The surface covered by the binder lay in the N-terminal half of the target, a type II toxin-antitoxin system RelE/ParE family toxin from Alphaproteobacteria. It ran from a strand across helices and a loop, mixing hydrophobic and charged side chains.

Target sequence: MRWEISRQASDDIDDIIRYTDTNLAADQTRDYVGGLFRSFDLLADNPEMGRVWAPERRCYIYRSHYVFYRIMTNYVVVSDIRNTRQALPEAWQTLR

The starting design was a helical minibinder of 70 residues: DREEERRRAVEELARIVVRLAERREARGSASSVLRNLIQLGLEYLAEGRYRYAAVAFVLFLRHVREAAAQ

Folding the sequences together gives this model.
């Protein structure tokens, strides 16, 4: 049971922290980000629970964010995290 | 004992991060992202969430390193 985060996912977490810092109270930021980390723990314990999105790309939904990850031999890697509200990039549509 | 080793490592990391954050505040070069990261890290450390605290502090150091490389 281990998880790692990519550089892109690190940048995405930073963006979430910046957004919540601007728009929410500090305890709300902690609660939101804490749940995100607990999602990583959950995915590490249950690697196949997220939907298959593309080859080596699964998706788990945490509140207002999609958590994209892939399964490695002994761990999962969180590859990027995307907001569900304002941006539905065509890249996450499986039709292409 | 493994949890104790993790706690000690993260507390040492926290001391480094706090010193860097204090220097940036004194120079007027602190940023909201850096302040948020140290706040989250310290709050998680106080709750005994050492892995979460460690991630926040590593992100802090990475942002400091990136700013210096500009």
């Amino acid at each position: 049971m281990r998880w790692e985060i990519s550089r892109q996912a690190s940048d995405d977490i930073d963006d979430i922290i910046r957004y919540t810092d601007t728009n929410l109270a500090a305890d709300q930021t902690r609660d939101y980000v804490g749940g995100l980390f607990r999602s990583f723990d959950l995915l590490a314990d249950n690697p196949e629970m997220g939907r298959v999105w593309a080859p080596e790309r699964r998706c788990y939904i945490y509140r207002s964010h999609y958590v994209f990850y892939r399964i490695m031999t002994n761990y999962v890697v969180v590859s990027d995290i995307r907001n569900t509200r304002q941006a539905l990039p065509e890249a996450w549509q499986t039709l292409r | 004992d493994r949890e104790e080793e993790r706690r000690r490592a993260v507390e040492e990391l926290a001391r480094i991060v706090v010193r860097l954050a204090e220097r940036r505040e004194a120079r007027g070069s602190a940023s909201s992202v850096l302040r948020n990261l140290i706040q989250l890290g310290l709050e998680y450390l106080a709750e005994g969430r050492y892995r979460y605290a460690a991630v926040a502090f590593v992100l802090f150091l990475r942002h400091v390193r990136e700013a210096a490389a500009q």

All structures and binding outcomes here were computed predictions, and nothing was measured in an experiment. Each round tested one binder mutation against the best design so far.

## Round 1: position 66

Changing E to R at position 66, in helix 3, reduced predicted binding. Neither the starting design nor the variant could be placed reliably on the target, so contacts could not explain the cost of reversing this charge.

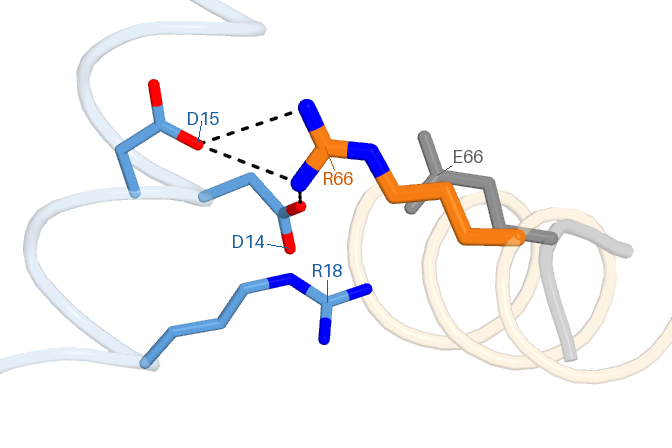
E to R at position 66 near target D14, D15 and R18, with the old binder laid onto the new pose (old side chain gray, new orange, target residues blue). Dashes in these pictures mark polar contacts in a single prediction; the text counts only contacts that most of the models share.

## Round 2: position 59

With L to F at position 59, in helix 3, predicted binding was essentially unchanged. The binder's placement was uncertain with either leucine or the larger aromatic ring, and leucine stayed.

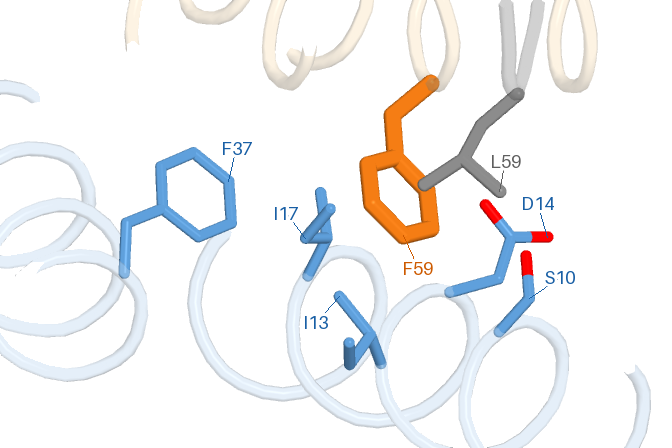
L to F at position 59, with target S10, I13, D14, I17 and F37.

## Round 3: position 44

Y to L at position 44, in helix 2, was expected to hurt binding. It removed an aromatic ring and a hydroxyl, but neither version had dependable contacts to compare.

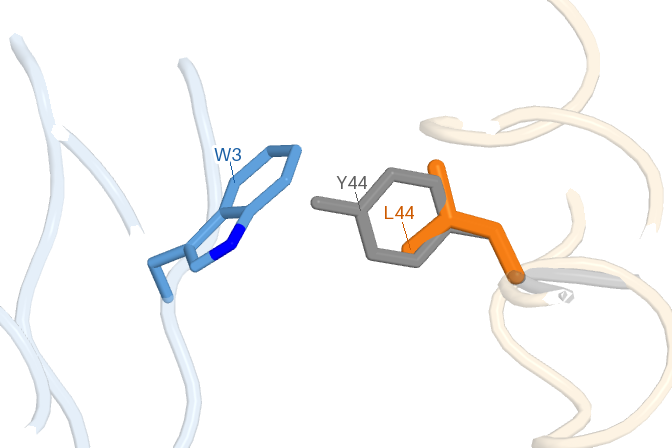
Y to L at position 44 near target W3, with the old binder overlaid on the new pose.

## Round 4: position 62

The variant with R to M at position 62 was predicted to bind more weakly. Helix 3 lost a positive charge, and how the binder met the target remained unresolved.

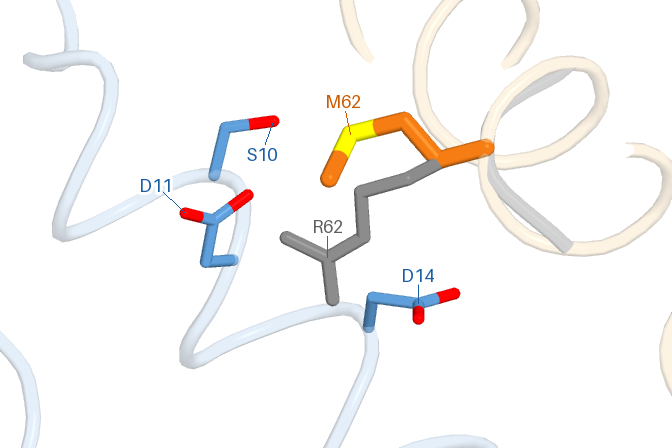
R to M at position 62 near target S10, D11 and D14, with the old binder overlaid on the new pose.

## Round 5: position 59

Mutating L to Y at position 59 reduced predicted binding. Tyrosine differs from the tolerated phenylalanine only by a hydroxyl, which suggested that the polar group was unwelcome, although there was no trustworthy pose to support this.

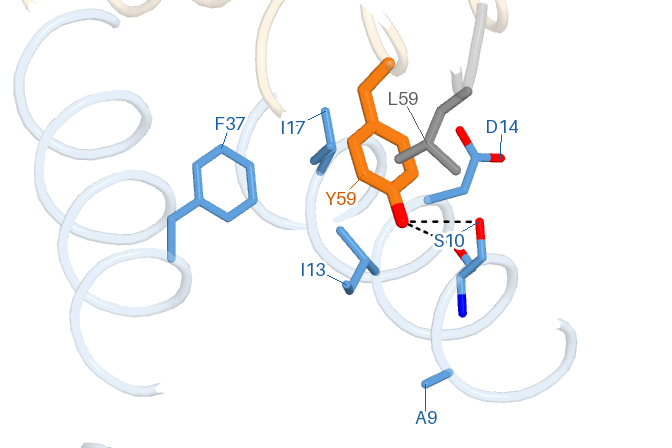
L to Y at position 59, with target A9, S10, I13, D14, I17 and F37.

## Round 6: position 55

V to G at position 55 was expected to hurt binding. Glycine offers no side chain for packing and tends to destabilize helices, so helix 3 may have suffered. The interface was too uncertain to say more.

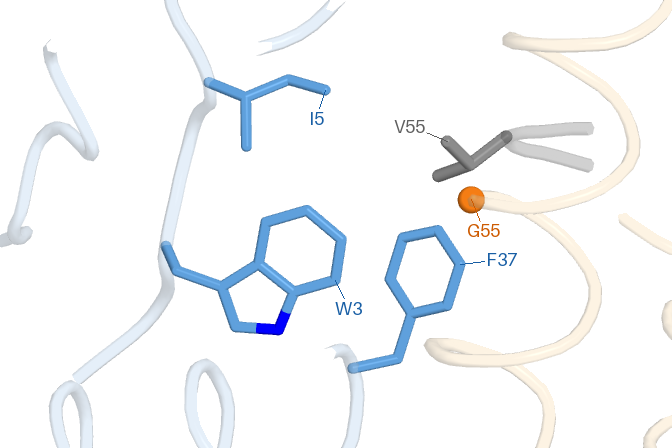
V to G at position 55, with target W3, I5 and F37.

## Round 7: position 49

After R to E at position 49, predicted binding was reduced. This reversed a charge in the loop between helices 2 and 3, but neither version docked convincingly enough to reveal a partner.

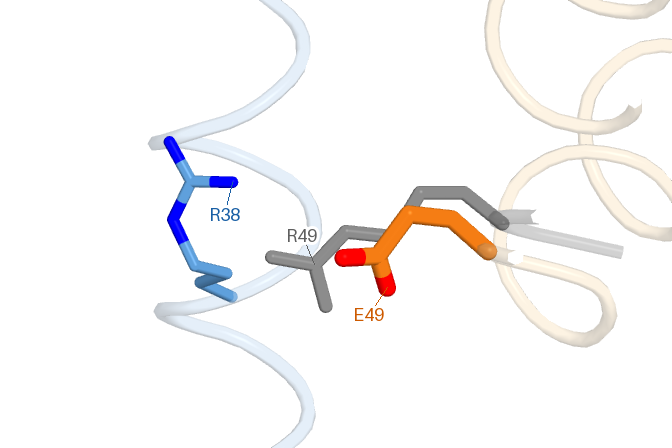
R to E at position 49, with target R38.

## Round 8: position 44

Y to W at position 44 left predicted binding about the same, and tyrosine was kept. Since leucine had fared worse, an aromatic ring may have mattered here, though the binder still lacked a settled orientation.

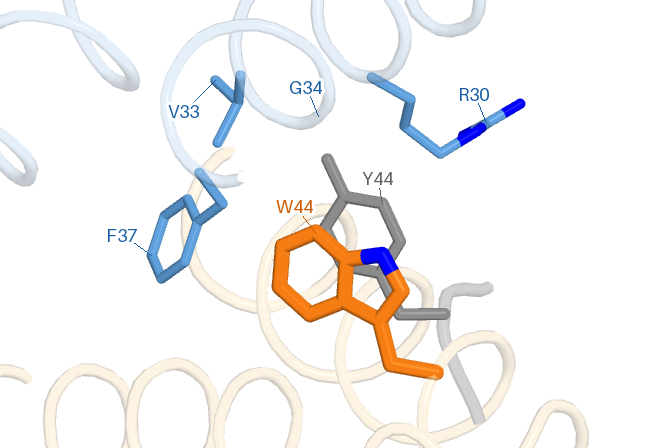
Y to W at position 44, with target R30, V33, G34 and F37.

## Round 9: position 33

With V to N at position 33, in helix 2, the binder was predicted to bind more weakly. A hydrophobic side chain became polar, with no reliable contacts to explain the result. The starting design remained the best design so far.

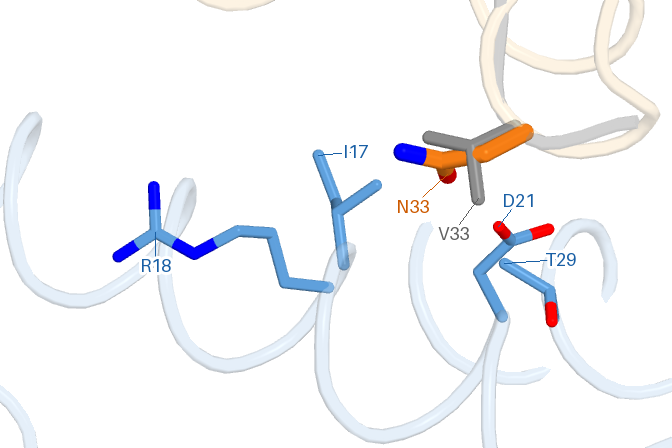
V to N at position 33 near target I17, R18, D21 and T29, with the old binder overlaid on the new pose.

## Round 10: position 51

R to Q at position 51, in helix 3, greatly improved predicted binding. The previously unplaced binder now took a well-defined pose, in which Q51 rested against target W3 and hydrogen-bonded to its backbone.

Glutamine's neutral amide can both donate and accept hydrogen bonds, which plausibly suited the exposed backbone of a strand better than a long, charged arginine. The mutation was carried forward.

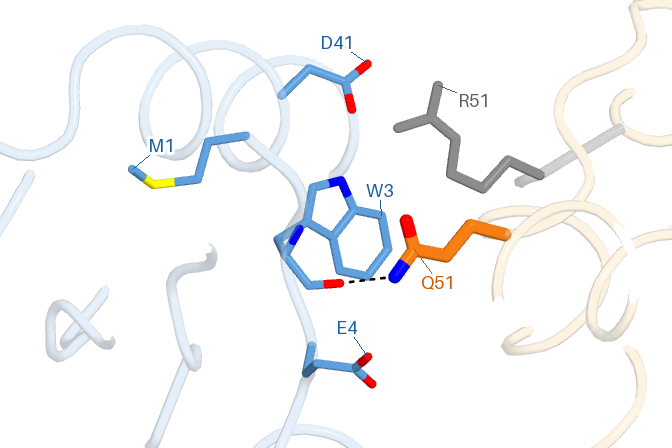
R to Q at position 51, with target M1, W3, E4 and D41.

## Round 11: position 36

N to E at position 36 sharply reduced predicted binding relative to the Q51 design. From helix 2, N36 had hydrogen-bonded to target D21, whereas the variant had no dependable placement. Glutamate probably put a repelling negative charge where the aspartate had found a hydrogen-bond donor.

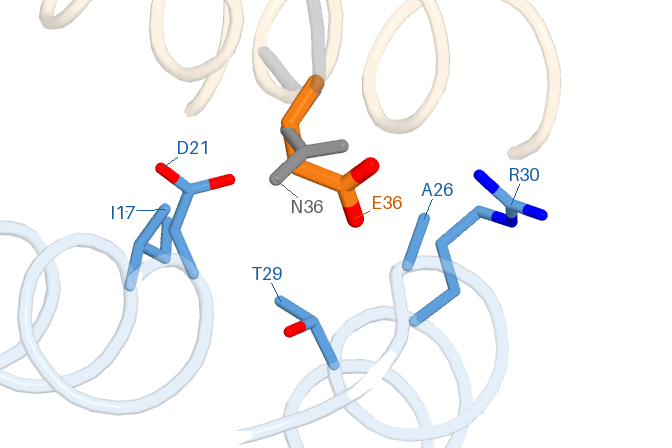
N to E at position 36 near target I17, D21, A26, T29 and R30, with the variant overlaid on the earlier design's pose.

## Round 12: position 49

R to I at position 49 was expected to hurt binding badly. The binder's loop arginine had formed a salt bridge with target D41, and with isoleucine the pose became uncertain. Together with the earlier glutamate result, this suggested a need for positive charge here.

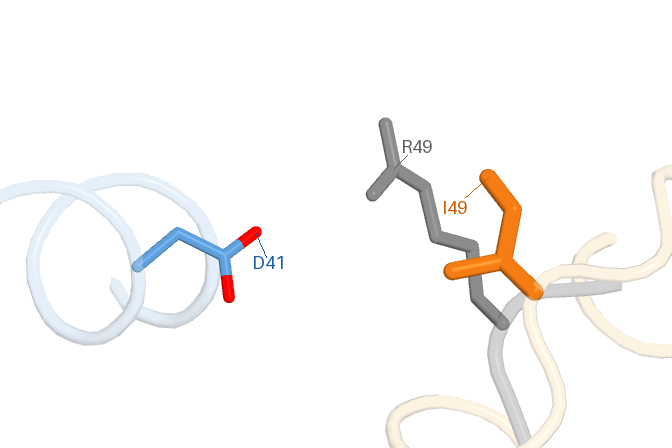
R to I at position 49, with target D41.

## Round 13: position 52

The variant with Y to A at position 52, in helix 3, was predicted to bind far more weakly. Y52 had lain against target W3, F37 and D41 and hydrogen-bonded to D41. Alanine's methyl could presumably replace neither role, and the binder lost its defined pose.

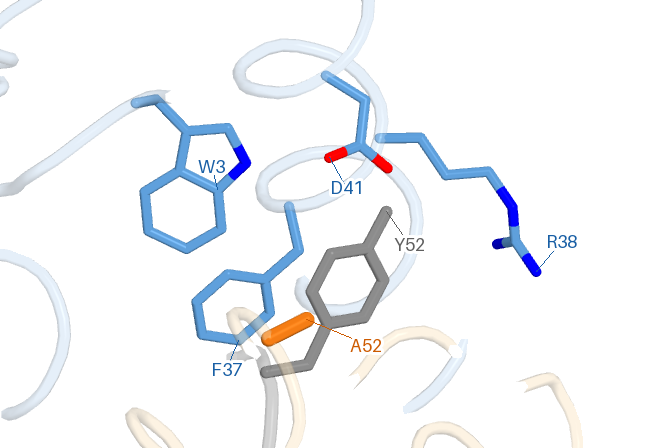
Y to A at position 52, with target W3, F37, R38 and D41.

## Round 14: position 32

Changing S to F at position 32, in helix 2, greatly reduced predicted binding. Serine had hydrogen-bonded to target D21, which phenylalanine only grazed. Binder L59 also traded its contact with target D14 for one with S10. A bulky nonpolar ring was probably a poor partner for the D21 carboxylate.

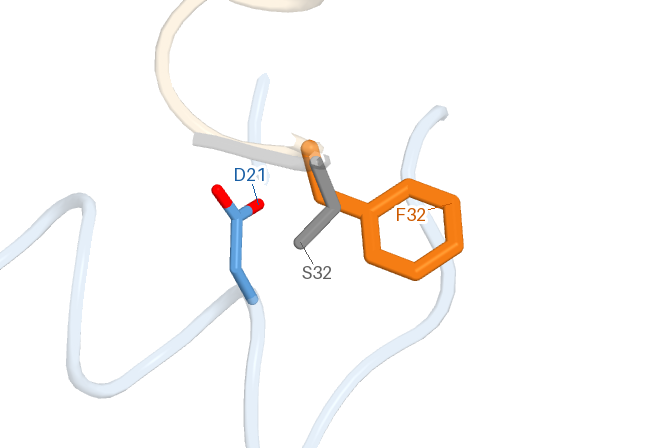
S to F at position 32, with target D21.

## Round 15: position 62

With R to H at position 62, predicted binding was much reduced. Arginine had formed a salt bridge with target D11 while lying against the like-charged target R7. Histidine kept only the contact with R7, so the bridge apparently outweighed any repulsion.

The effects also spread. Binder Q39 lost its hydrogen bond to target R30, binder R49 lost its bridge to target D41, and binder L59 moved from target D14 to S10 and I13.

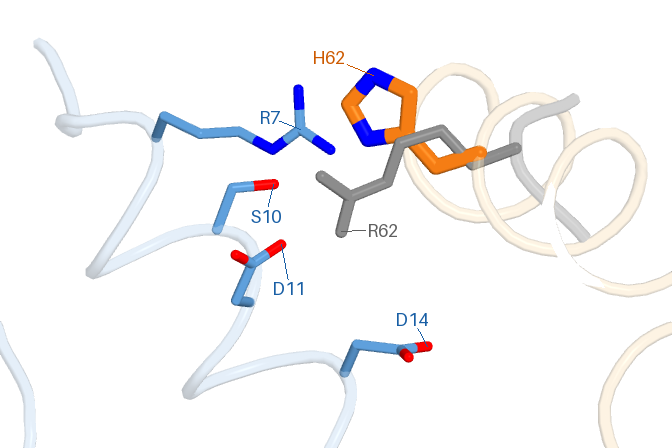
R to H at position 62, with target R7, S10, D11 and D14.

## Round 16: position 52

Y to H at position 52 was expected to hurt binding severely. Tyrosine's contacts with target W3, F37 and D41 gave way to an unresolved interface. Although aromatic and able to hydrogen-bond, histidine may have been too short or too polar to span those residues in this pose.

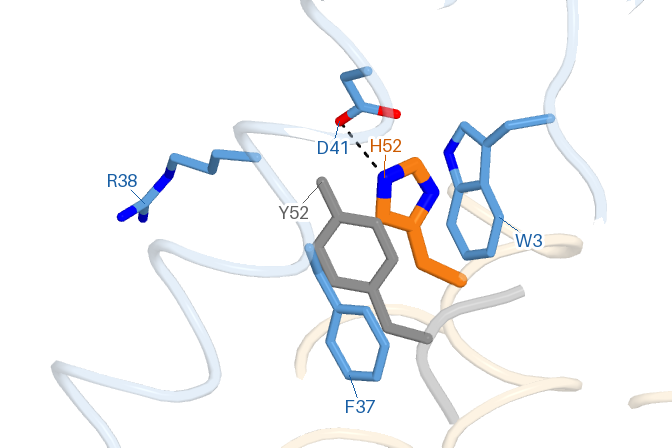
Y to H at position 52, with target W3, F37, R38 and D41.

## Round 17: position 55

After V to W at position 55, the binder was predicted to bind much more weakly. Valine had nestled against target W3, I5 and F37, while the variant could not be placed reliably. Tryptophan likely overfilled the space, and since glycine had also hurt, a modest hydrophobic side chain seemed to fit best.

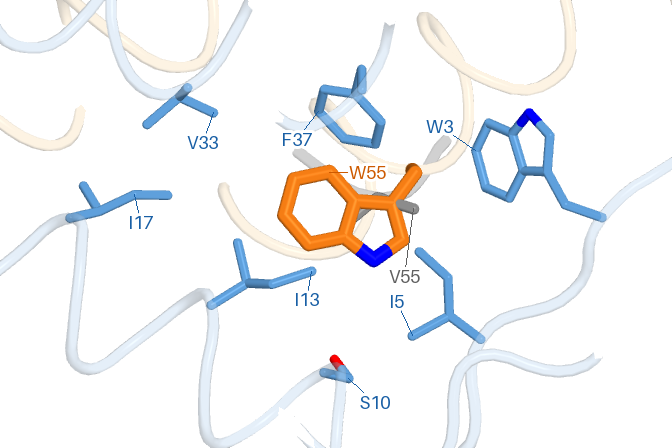
V to W at position 55, with target W3, I5, S10, I13, I17, V33 and F37.

## Round 18: position 59

L to F at position 59, now in the Q51 design, greatly improved predicted binding and was carried forward. Leucine had touched only target D14. Phenylalanine reached I5, S10, I13, D14, I17 and F37, apparently filling a largely hydrophobic hollow between the target's strand and helices.

The pose shifted as well. Binder S31 gained a hydrogen bond to target D21, while binder S32 and N36 lost theirs. Binder V33 met target T20, binder N36 met target D31, and binder L37 left target I17.

The same mutation had made no clear difference in round 2, which suggested that the ring paid off only once Q51 had helped establish a pose.

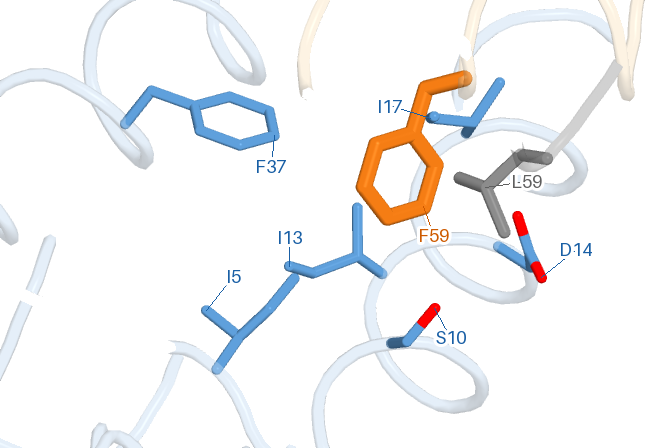
L to F at position 59, with target I5, S10, I13, D14, I17 and F37.

## Round 19: position 52

Y to P at position 52 left predicted binding roughly unchanged and was not kept. In the shifted pose, tyrosine touched target W3 and hydrogen-bonded to its backbone. Proline kept the packing without the bond.

Y52 no longer reached target F37 or D41, which may explain why replacing it cost less than it had with alanine or histidine. Proline is also more easily tolerated near the start of a helix, as here.

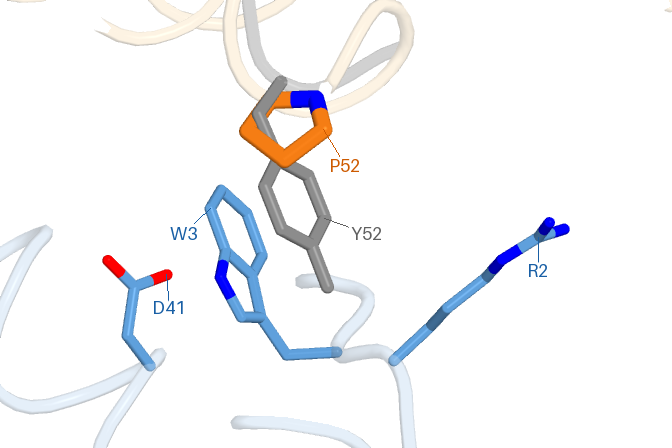
Y to P at position 52, with target R2, W3 and D41.

## The final design and the target's preferences

The best design overall came from round 18 and combined R to Q at position 51 with L to F at position 59. It had a confidently modelled interface and was predicted to bind far more tightly than the start.

Final sequence: DREEERRRAVEELARIVVRLAERREARGSASSVLRNLIQLGLEYLAEGRYQYAAVAFVFFLRHVREAAAQ

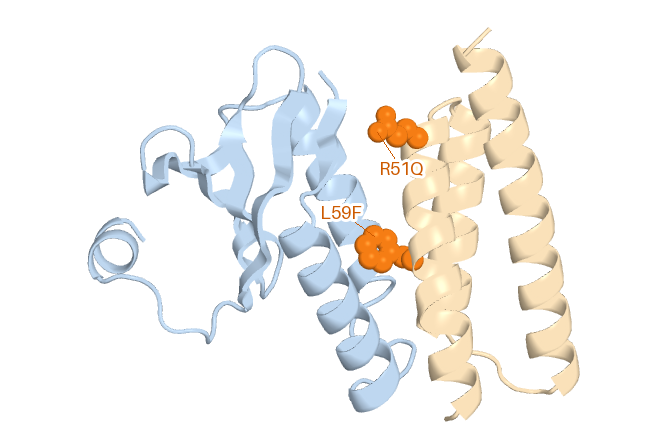
The whole final complex, with the target pale blue, the binder pale orange and the mutated side chains, Q51 and F59, as orange spheres.

The predictions favored a hydrophobic center with closely matched side chains: phenylalanine at binder position 59 against target I5, I13, I17 and F37, and a compact valine at 55 against target W3 and F37. Binder V33 and L40 extended this packing. They also favored glutamine over arginine at binder position 51, although Q51 made no direct contact in the final pose, where binder Y52 bonded to the target's W3 backbone.

Around that center, the models favored complementary polar groups. Target D41 paired with binder R49 and Y44, target D14 with binder R62 and H63, and target D21 with binder S31. Target R18 paired with binder E66, and target R38 with binder E43 and E47. The roles of binder S31, L40, E43, E47 and H63 rested on modelled contacts alone, since none was mutated.

The predictions argued against reversing or removing the binder's charges at 49 and 62, reversing the one at 66, or placing glycine or tryptophan at 55. They also disfavored phenylalanine at 32, asparagine at 33, glutamate at 36, leucine at 44, alanine or histidine at 52, and tyrosine at 59. All of these were tested before the final pose emerged, and position 59 showed that a mutation's predicted effect could change with the rest of the binder.